A minibinder on the surface of a PemK/MazF family toxin

A proline, set on a strand between a lysine and an arginine, is the most distinctive residue of this site. It belongs to a type II toxin-antitoxin system toxin of the PemK/MazF family, from Alphaproteobacteria, here the target of a 66-residue minibinder. Every structure and outcome below is computed, with verdicts coming from predicted models of the interface and none from an assay.

The target sequence is: MTGYDRYDVLTALFPFVDIPQRKPRPILVLSTAAFNAAHGHLIAAMITTGAGSRWPSDHAIADLAAAGLQHPSVIRWKLFTLGFGQIGRRIGALAEAERHAVRARLDAILYGAPEATAPAHPGARAQPEDP

The starting binder is: MSPRERAEYYKKEYGKEGLIDILVALLSDDEDDEDDEYFMRLTLETELDSDEPDFRFAEIILEQAQ

Folding the sequences together gives this model.
Amino acid sequence: MTGYDRYDVLTALFPFVDIPQRKPRPILVLSTAAFNAAHGHLIAAMITTGAGSRWPSDHAIADLAAAGLQHPSVIRWKLFTLGFGQIGRRIGALAEAERHAVRARLDAILYGAPEATAPAHPGARAQPEDP
Amino acid sequence: MSPRERAEYYKKEYGKEGLIDILVALLSDDEDDEDDEYFMRLTLETELDSDEPDFRFAEIILEQAQ
């Protein structure tokens, strides 16, 4: 089955913690195609303009056209699992040039700063690891 | 009238923009959040803007409101 893949930008009915209704908006797929196809669900982050609020962790989308967007937009790290019944259509994908930064931000959010390469602190050194 | 039939009726009677206005009103809270409304309209227009509009989102939104 052709399906949804990581970094696709889709239209969806997206849930919000504080209200009972889902609201339509674009979303960024974070889960792999294998996971999505196997479960009929995908894990996604919200896309929003950020005009009314800002989160320090927002990723401003640089290549809007690749993402199928025409207005300044950010990836906001409100993450939900969505069943395919909540998905509309694919409108684009996050540009290749942005994927490493987005991946790194998600990793930091979920797992903290990378353990392998903490910068040396003044006057003290951690045991060197593969930096 | 089922939520699907209501969505189709609203689009017929009030046009695509009228249906979208109804749906956005049902989803709006008391806070003025232009951010929410912009993407709600963009997404709904995406689904409804064709010769064969997709009413799935409209149907779900109307069902939620009942």

The proline is target P24, flanked by K23 and R25. The binder's third helix lies across this strand and reaches target T48 and T49, its fourth helix covers target T11 to L13 and G85 to G88, and an acidic loop precedes them both. Each round makes one or more swaps in the running best, initially the starting binder, and is judged against it.

Round 1 makes the swap E47D in the third helix, which is predicted to impair binding. The glutamate hydrogen-bonds to target T11 and rests against G88 and R89, whereas aspartate hardly reaches them. The charge is the same, so the missing methylene is the likely cause.

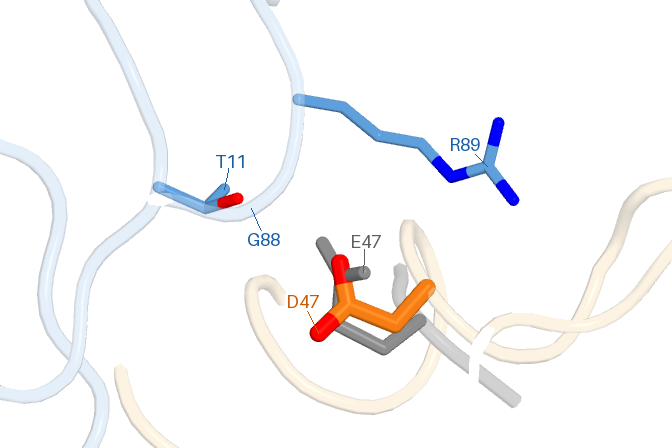
Binder swap E47D beside target T11, G88 and R89, with the old side chain gray, the new one orange and target residues blue. Here and below, any dashes link polar atoms that lie close in one sampled model; the text counts only contacts that most of the models share.

Round 2 tries F57I in the fourth helix, and the prediction is impaired binding. The phenylalanine spreads over target T11, A12, L13, Q86, I87 and G88. With isoleucine the binder has no reliable placement, which suggests that a smaller, branched hydrophobe cannot substitute for the flat ring.

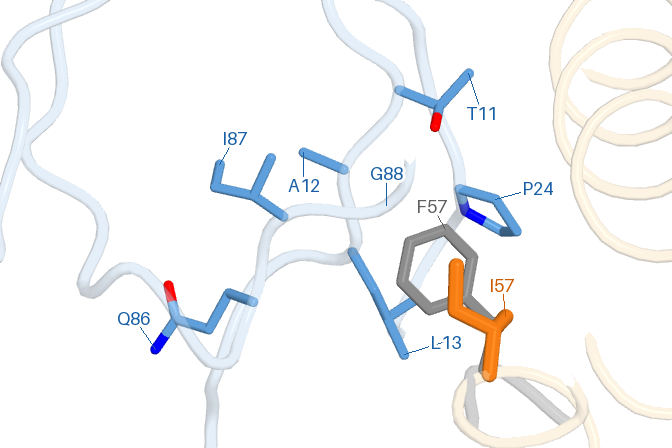
Binder swap F57I with target T11 to L13 and Q86 to G88.

T43S, in round 3, leaves predicted binding about the same. Serine gives up packing against target R25 but still hydrogen-bonds to its backbone and touches T11 and P24. The threonine's methyl group seems to add little, and the running best keeps T43.

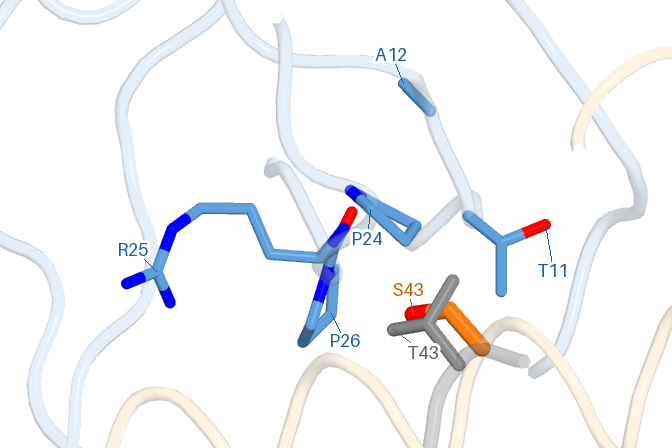
Binder swap T43S with target T11, P24 and R25.

Round 4 combines L27A, E47L and Q64P, which together are predicted to impair binding. In the second helix, alanine only grazes target Q21 and P24, where leucine packed. L47 stays against target G88 and R89 but cannot hydrogen-bond to T11. In the fourth helix, proline abandons the glutamine's contacts with target Q21 and the R22 backbone. Any of these losses could be responsible.

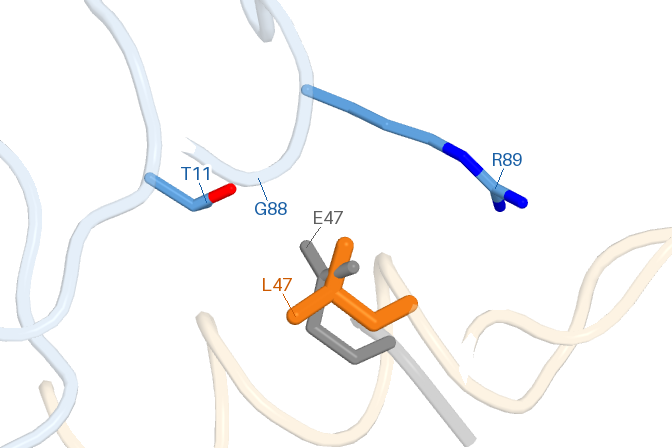
Binder swap E47L with target T11, G88 and R89.

Round 5 brings F39P to the third helix, and binding is predicted to suffer. The phenylalanine lies against target R25, P26, I47, T48 and T49. Proline makes almost no contact, and the binder shifts, pulling its L27 away from target Q21 and P24. Losing the ring probably matters, and proline may also strain the helix.

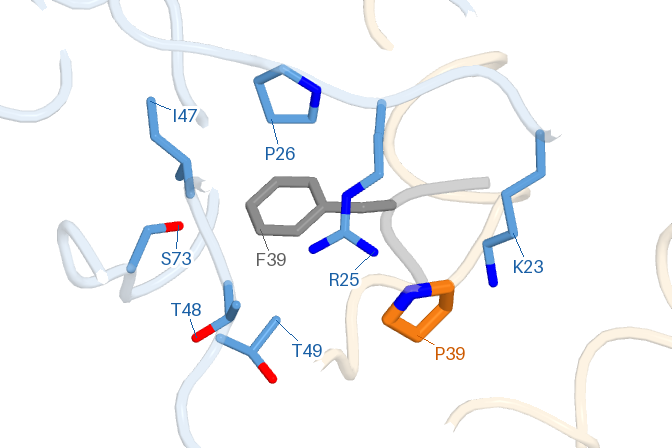
Binder swap F39P with target R25, P26 and I47 to T49.

F57Q, in round 6, is predicted to impair binding severely. The ring's contacts from target T11 to G88 again give way to an uncertain placement. A flexible, polar amide is presumably a poor cover for a patch built around A12 and L13.

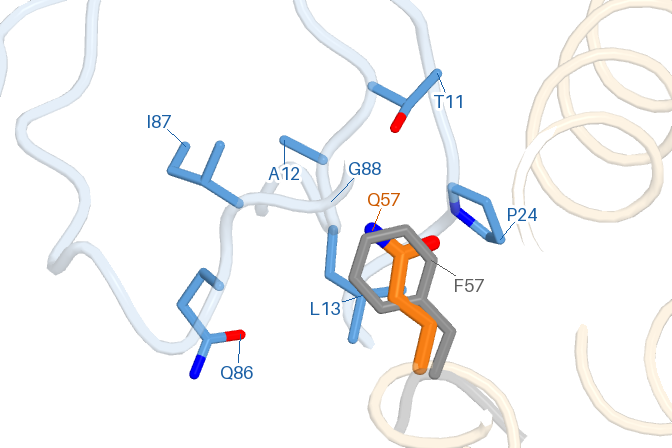
Binder swap F57Q with target T11 to L13 and Q86 to G88.

Round 7 tests E47R, and the predicted impairment is large. No dependable arrangement of the complex emerges, so new contacts cannot be read. The glutamate sat against target R89, and placing another positive charge there plausibly causes repulsion.

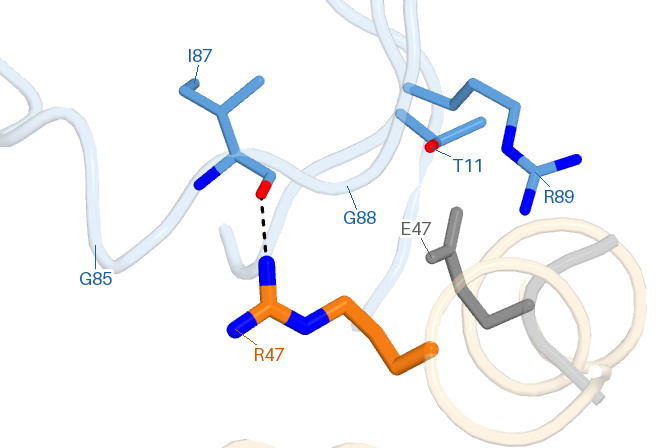
Binder swap E47R with target T11, G88 and R89.

Round 8 makes the swap F39H, which is predicted to improve binding. Histidine loses contact with target R25 and I47, but keeps a ring against P26, T48 and T49 and adds a hydrogen bond to S73. Binder D36 also gains a hydrogen bond to target T48. A polar ring seems well suited to this hydroxyl-rich corner, and H39 enters the running best.

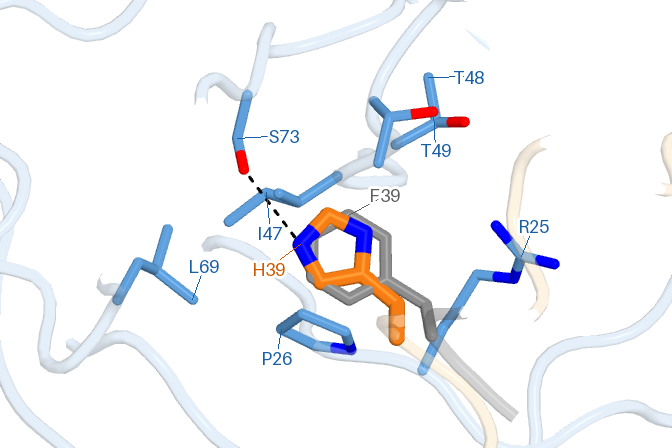
Binder swap F39H with target P26, T48, T49 and S73.

With R56Y in the fourth helix, round 9 is predicted to impair binding. Arginine hydrogen-bonds to the backbone at both target G85 and I87, while tyrosine reaches only G85. A guanidinium group can probably bridge backbone carbonyls in a way that a hydroxyl cannot.

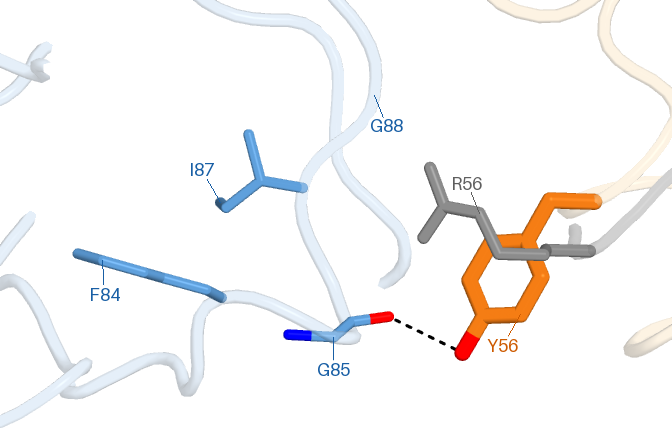
Binder swap R56Y with target G85 and I87.

Round 10 joins D30S, M40Q and L42Y, and the set is predicted to improve binding. In the loop, where aspartate had no lasting contact, serine hydrogen-bonds to target D18 and touches I19. In the third helix, Q40 trades the methionine's packing on target P24 for a hydrogen bond to R25. Y42 reaches a target loop that leucine only brushed, bonding to the G68 backbone and lying against Q70. Binder L26 and S28 also gain hydrogen bonds to target Q21. The credit cannot be divided, and all three swaps are carried forward.

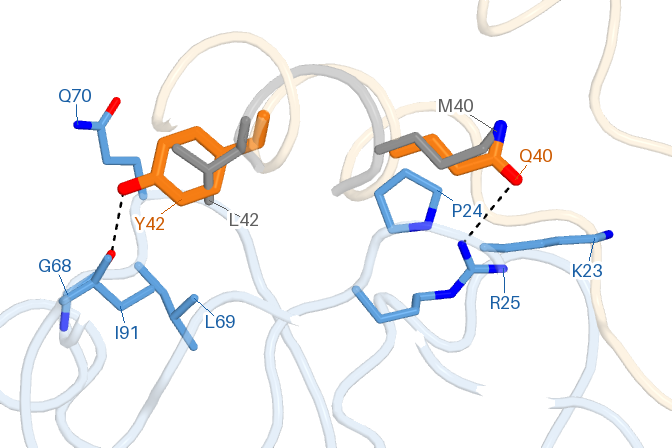
Binder swaps L42Y and M40Q with target P24, R25, G68 and Q70.

I60V, in round 11, makes no appreciable difference to predicted binding. Both side chains rest on target L13, so this fourth-helix contact apparently tolerates a slightly smaller hydrophobe. I60 stays.

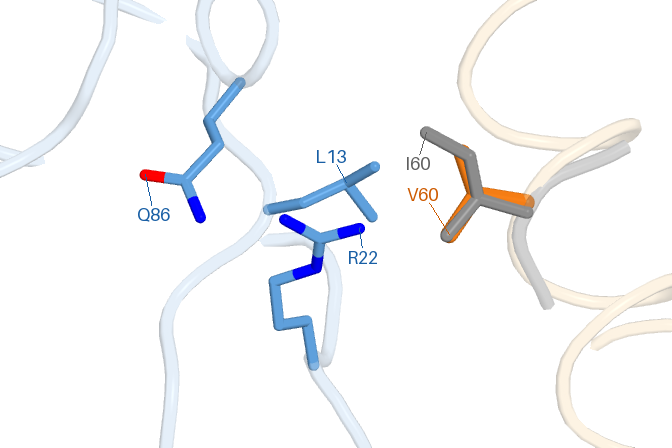
Binder swap I60V with target L13.

Round 12 applies S30D, Y42L and E47M, and the result is a predicted impairment of binding. D30 forms a salt bridge with target K78 but sits close to the like charge of D18. L42 gives up the tyrosine's hold on target G68 and Q70. M47 still touches target G88 but loses the glutamate's hydrogen bond to T11 and its salt bridge with R89. Because position 47 changes too, the two reversals are not tested cleanly.

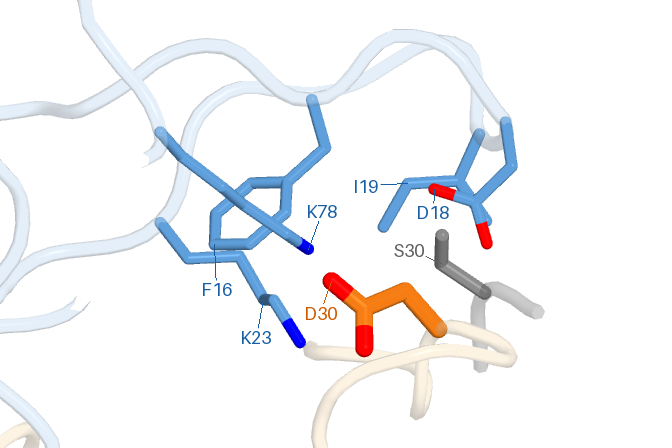
Binder swap S30D with target D18, I19 and K78.

In round 13, T43V leaves predicted binding essentially unchanged. Valine matches threonine in shape, keeps its packing on target T11, P24 and R25, and also touches P26. Taken with the serine result, this suggests that a small side chain suffices, with or without a hydroxyl. T43 is retained.

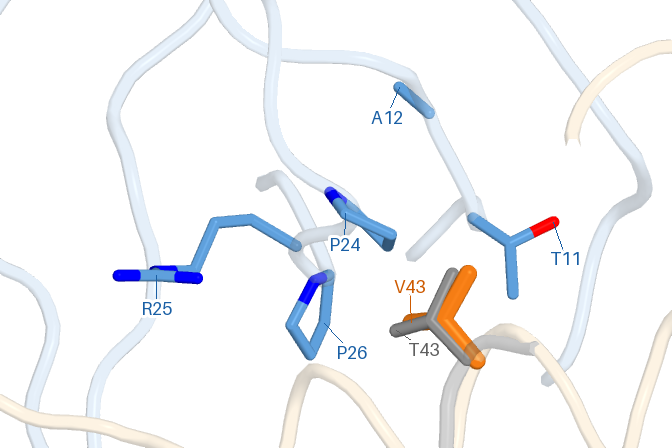
Binder swap T43V with target T11, P24, R25 and P26.

Round 14 tries L27N, which is predicted to impair binding sharply. Asparagine finds a hydrogen bond to the target R22 backbone but gives up the leucine's packing on P24, and binder L26 and S28 lose their bonds to target Q21. The new polar contact appears to be poor compensation for nonpolar cover on the proline and the neighboring bonds.

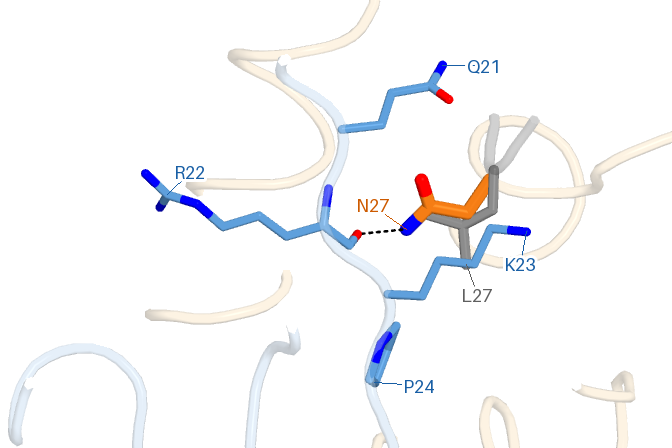
Binder swap L27N with target Q21, R22 and P24.

L27Y, Y42F and F57L come together in round 15 and are predicted to impair binding. Y27 spreads along target Q21 to P24, yet binder L26 and S28 again lose their bonds to Q21. F42 packs against target P26, L69, Q70 and I91 but has no hydroxyl for the G68 backbone. L57 keeps target A12, L13 and G88 while losing T11, Q86 and I87. That shrinkage fits the earlier results at position 57, though no single swap can be blamed.

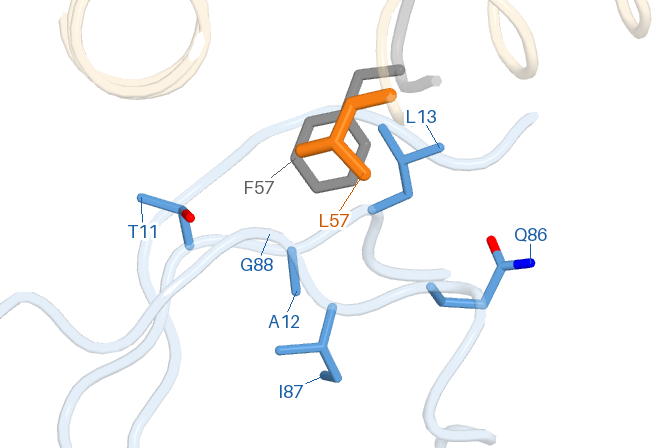
Binder swap F57L with target T11 to L13 and Q86 to G88.

Round 16 places E34T in the loop, with little effect on predicted binding. The glutamate's hydrogen bond to target S53 gives way to a backbone-to-backbone bond with G52. The exchange looks even, and E34 remains.

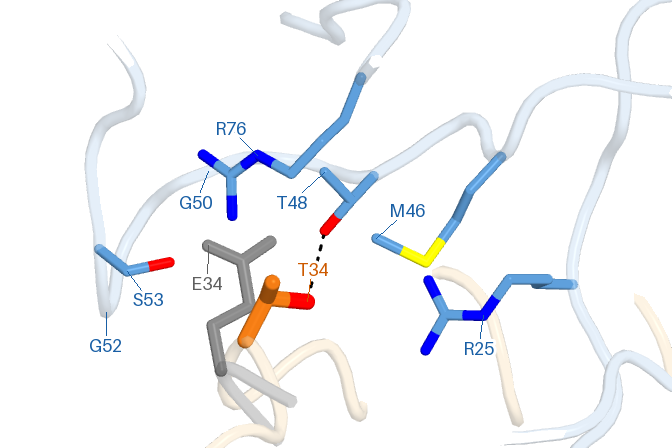
Binder swap E34T with target G52 and S53.

Q40L, in round 17, is predicted to impair binding. Leucine loses the hydrogen bond to target R25 and settles on P24, while binder L27 moves off that proline toward target Q21 and K23. The glutamine may help through its polarity, or by leaving room for L27.

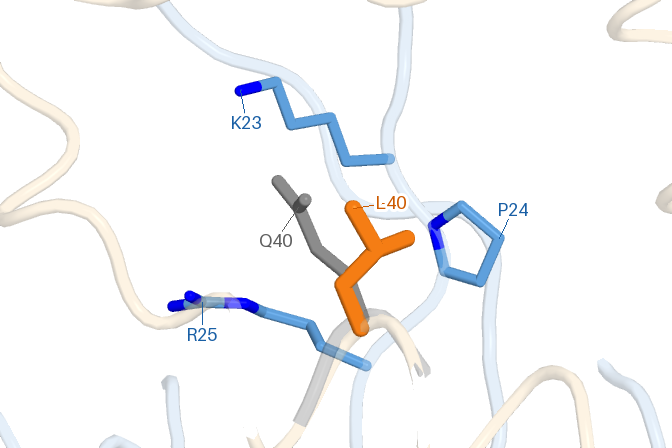
Binder swap Q40L with target K23, P24 and R25.

Round 18 makes the swap D54E, and predicted binding holds about level. In the loop before the fourth helix, aspartate only skims target R89, and glutamate finds no stable partner. The position seems peripheral, and D54 is kept.

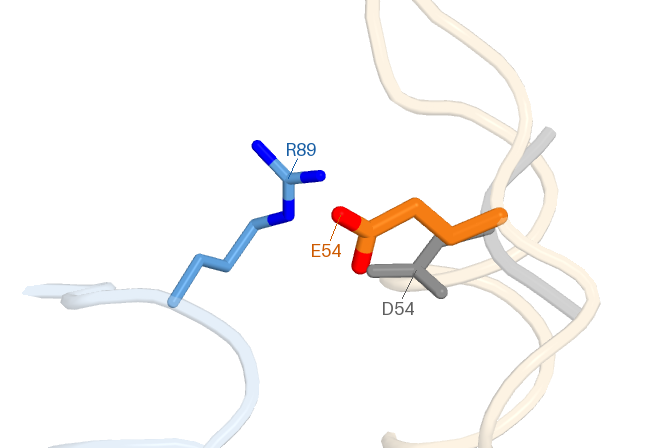
Binder swap D54E with target R89.

Round 19 introduces E31P in the acidic loop, which is predicted to improve binding. The backbone hydrogen bond to target D18 disappears, and proline makes only glancing contact with I19 and K23, so its own contacts do not explain the gain. Nearby, binder L27 now packs on target K23 and bonds to it through the backbone, and binder S30 meets target Q21, while binder S28 loses its hydrogen bonds. Proline may restrict the loop to a favorable shape. P31 joins the running best.

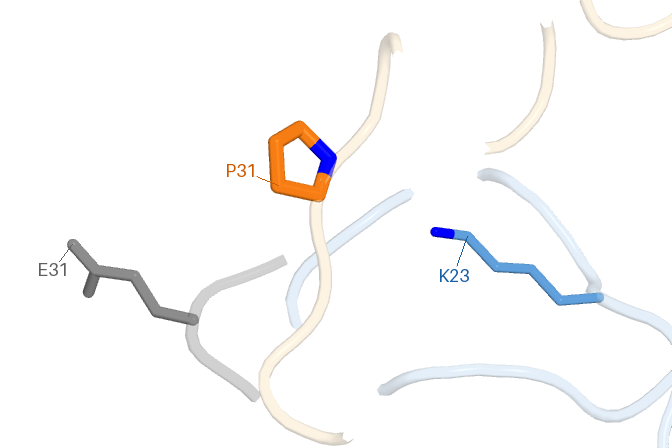
Binder swap E31P near target K23, with the old binder laid onto the new pose.

The best design overall carries D30S, E31P, F39H, M40Q and L42Y. It is predicted to bind far better than the starting binder, and its interface is modelled with confidence.

Its sequence is: MSPRERAEYYKKEYGKEGLIDILVALLSDSPDDEDDEYHQRYTLETELDSDEPDFRFAEIILEQAQ

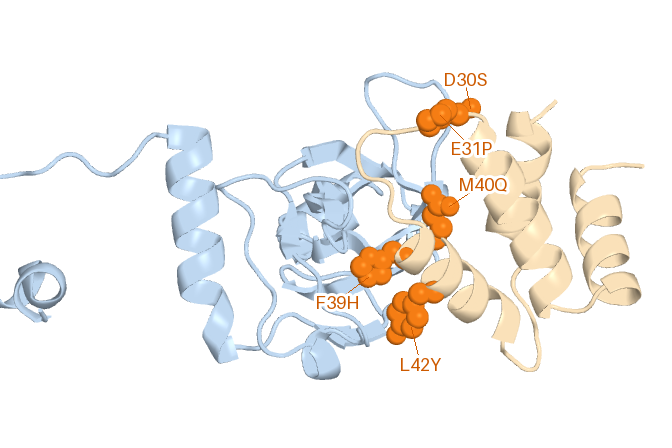
The whole final complex, with the target pale blue, the binder pale orange and side chains that differ from the start as orange spheres.

The predictions favor a binder that holds several parts of this surface with different chemistry. Phenylalanine at binder position 57 covers the patch around target A12 and L13, and leucine at 27 covers P24. Glutamate at 47 has the length and charge for target T11 and R89, and arginine at 56 spans the backbone of G85 and I87. Histidine at 39 supplies a polar ring for target T48, T49 and S73. Glutamine is preferred to leucine at 40, although in the final model it packs on target P24 without its bond to R25. Tyrosine at 42 and serine at 30 are supported only as part of a group. Proline at 31 suits the loop, whose acidic residues end up paired with target K23, R25, R76 and K78.

Binder positions 34, 43, 54 and 60 tolerate the modest changes tried. The predictions argue against replacing the ring at 57, shortening or reversing the acid at 47, putting asparagine at 27 or tyrosine at 56, and placing proline in the helix at 39.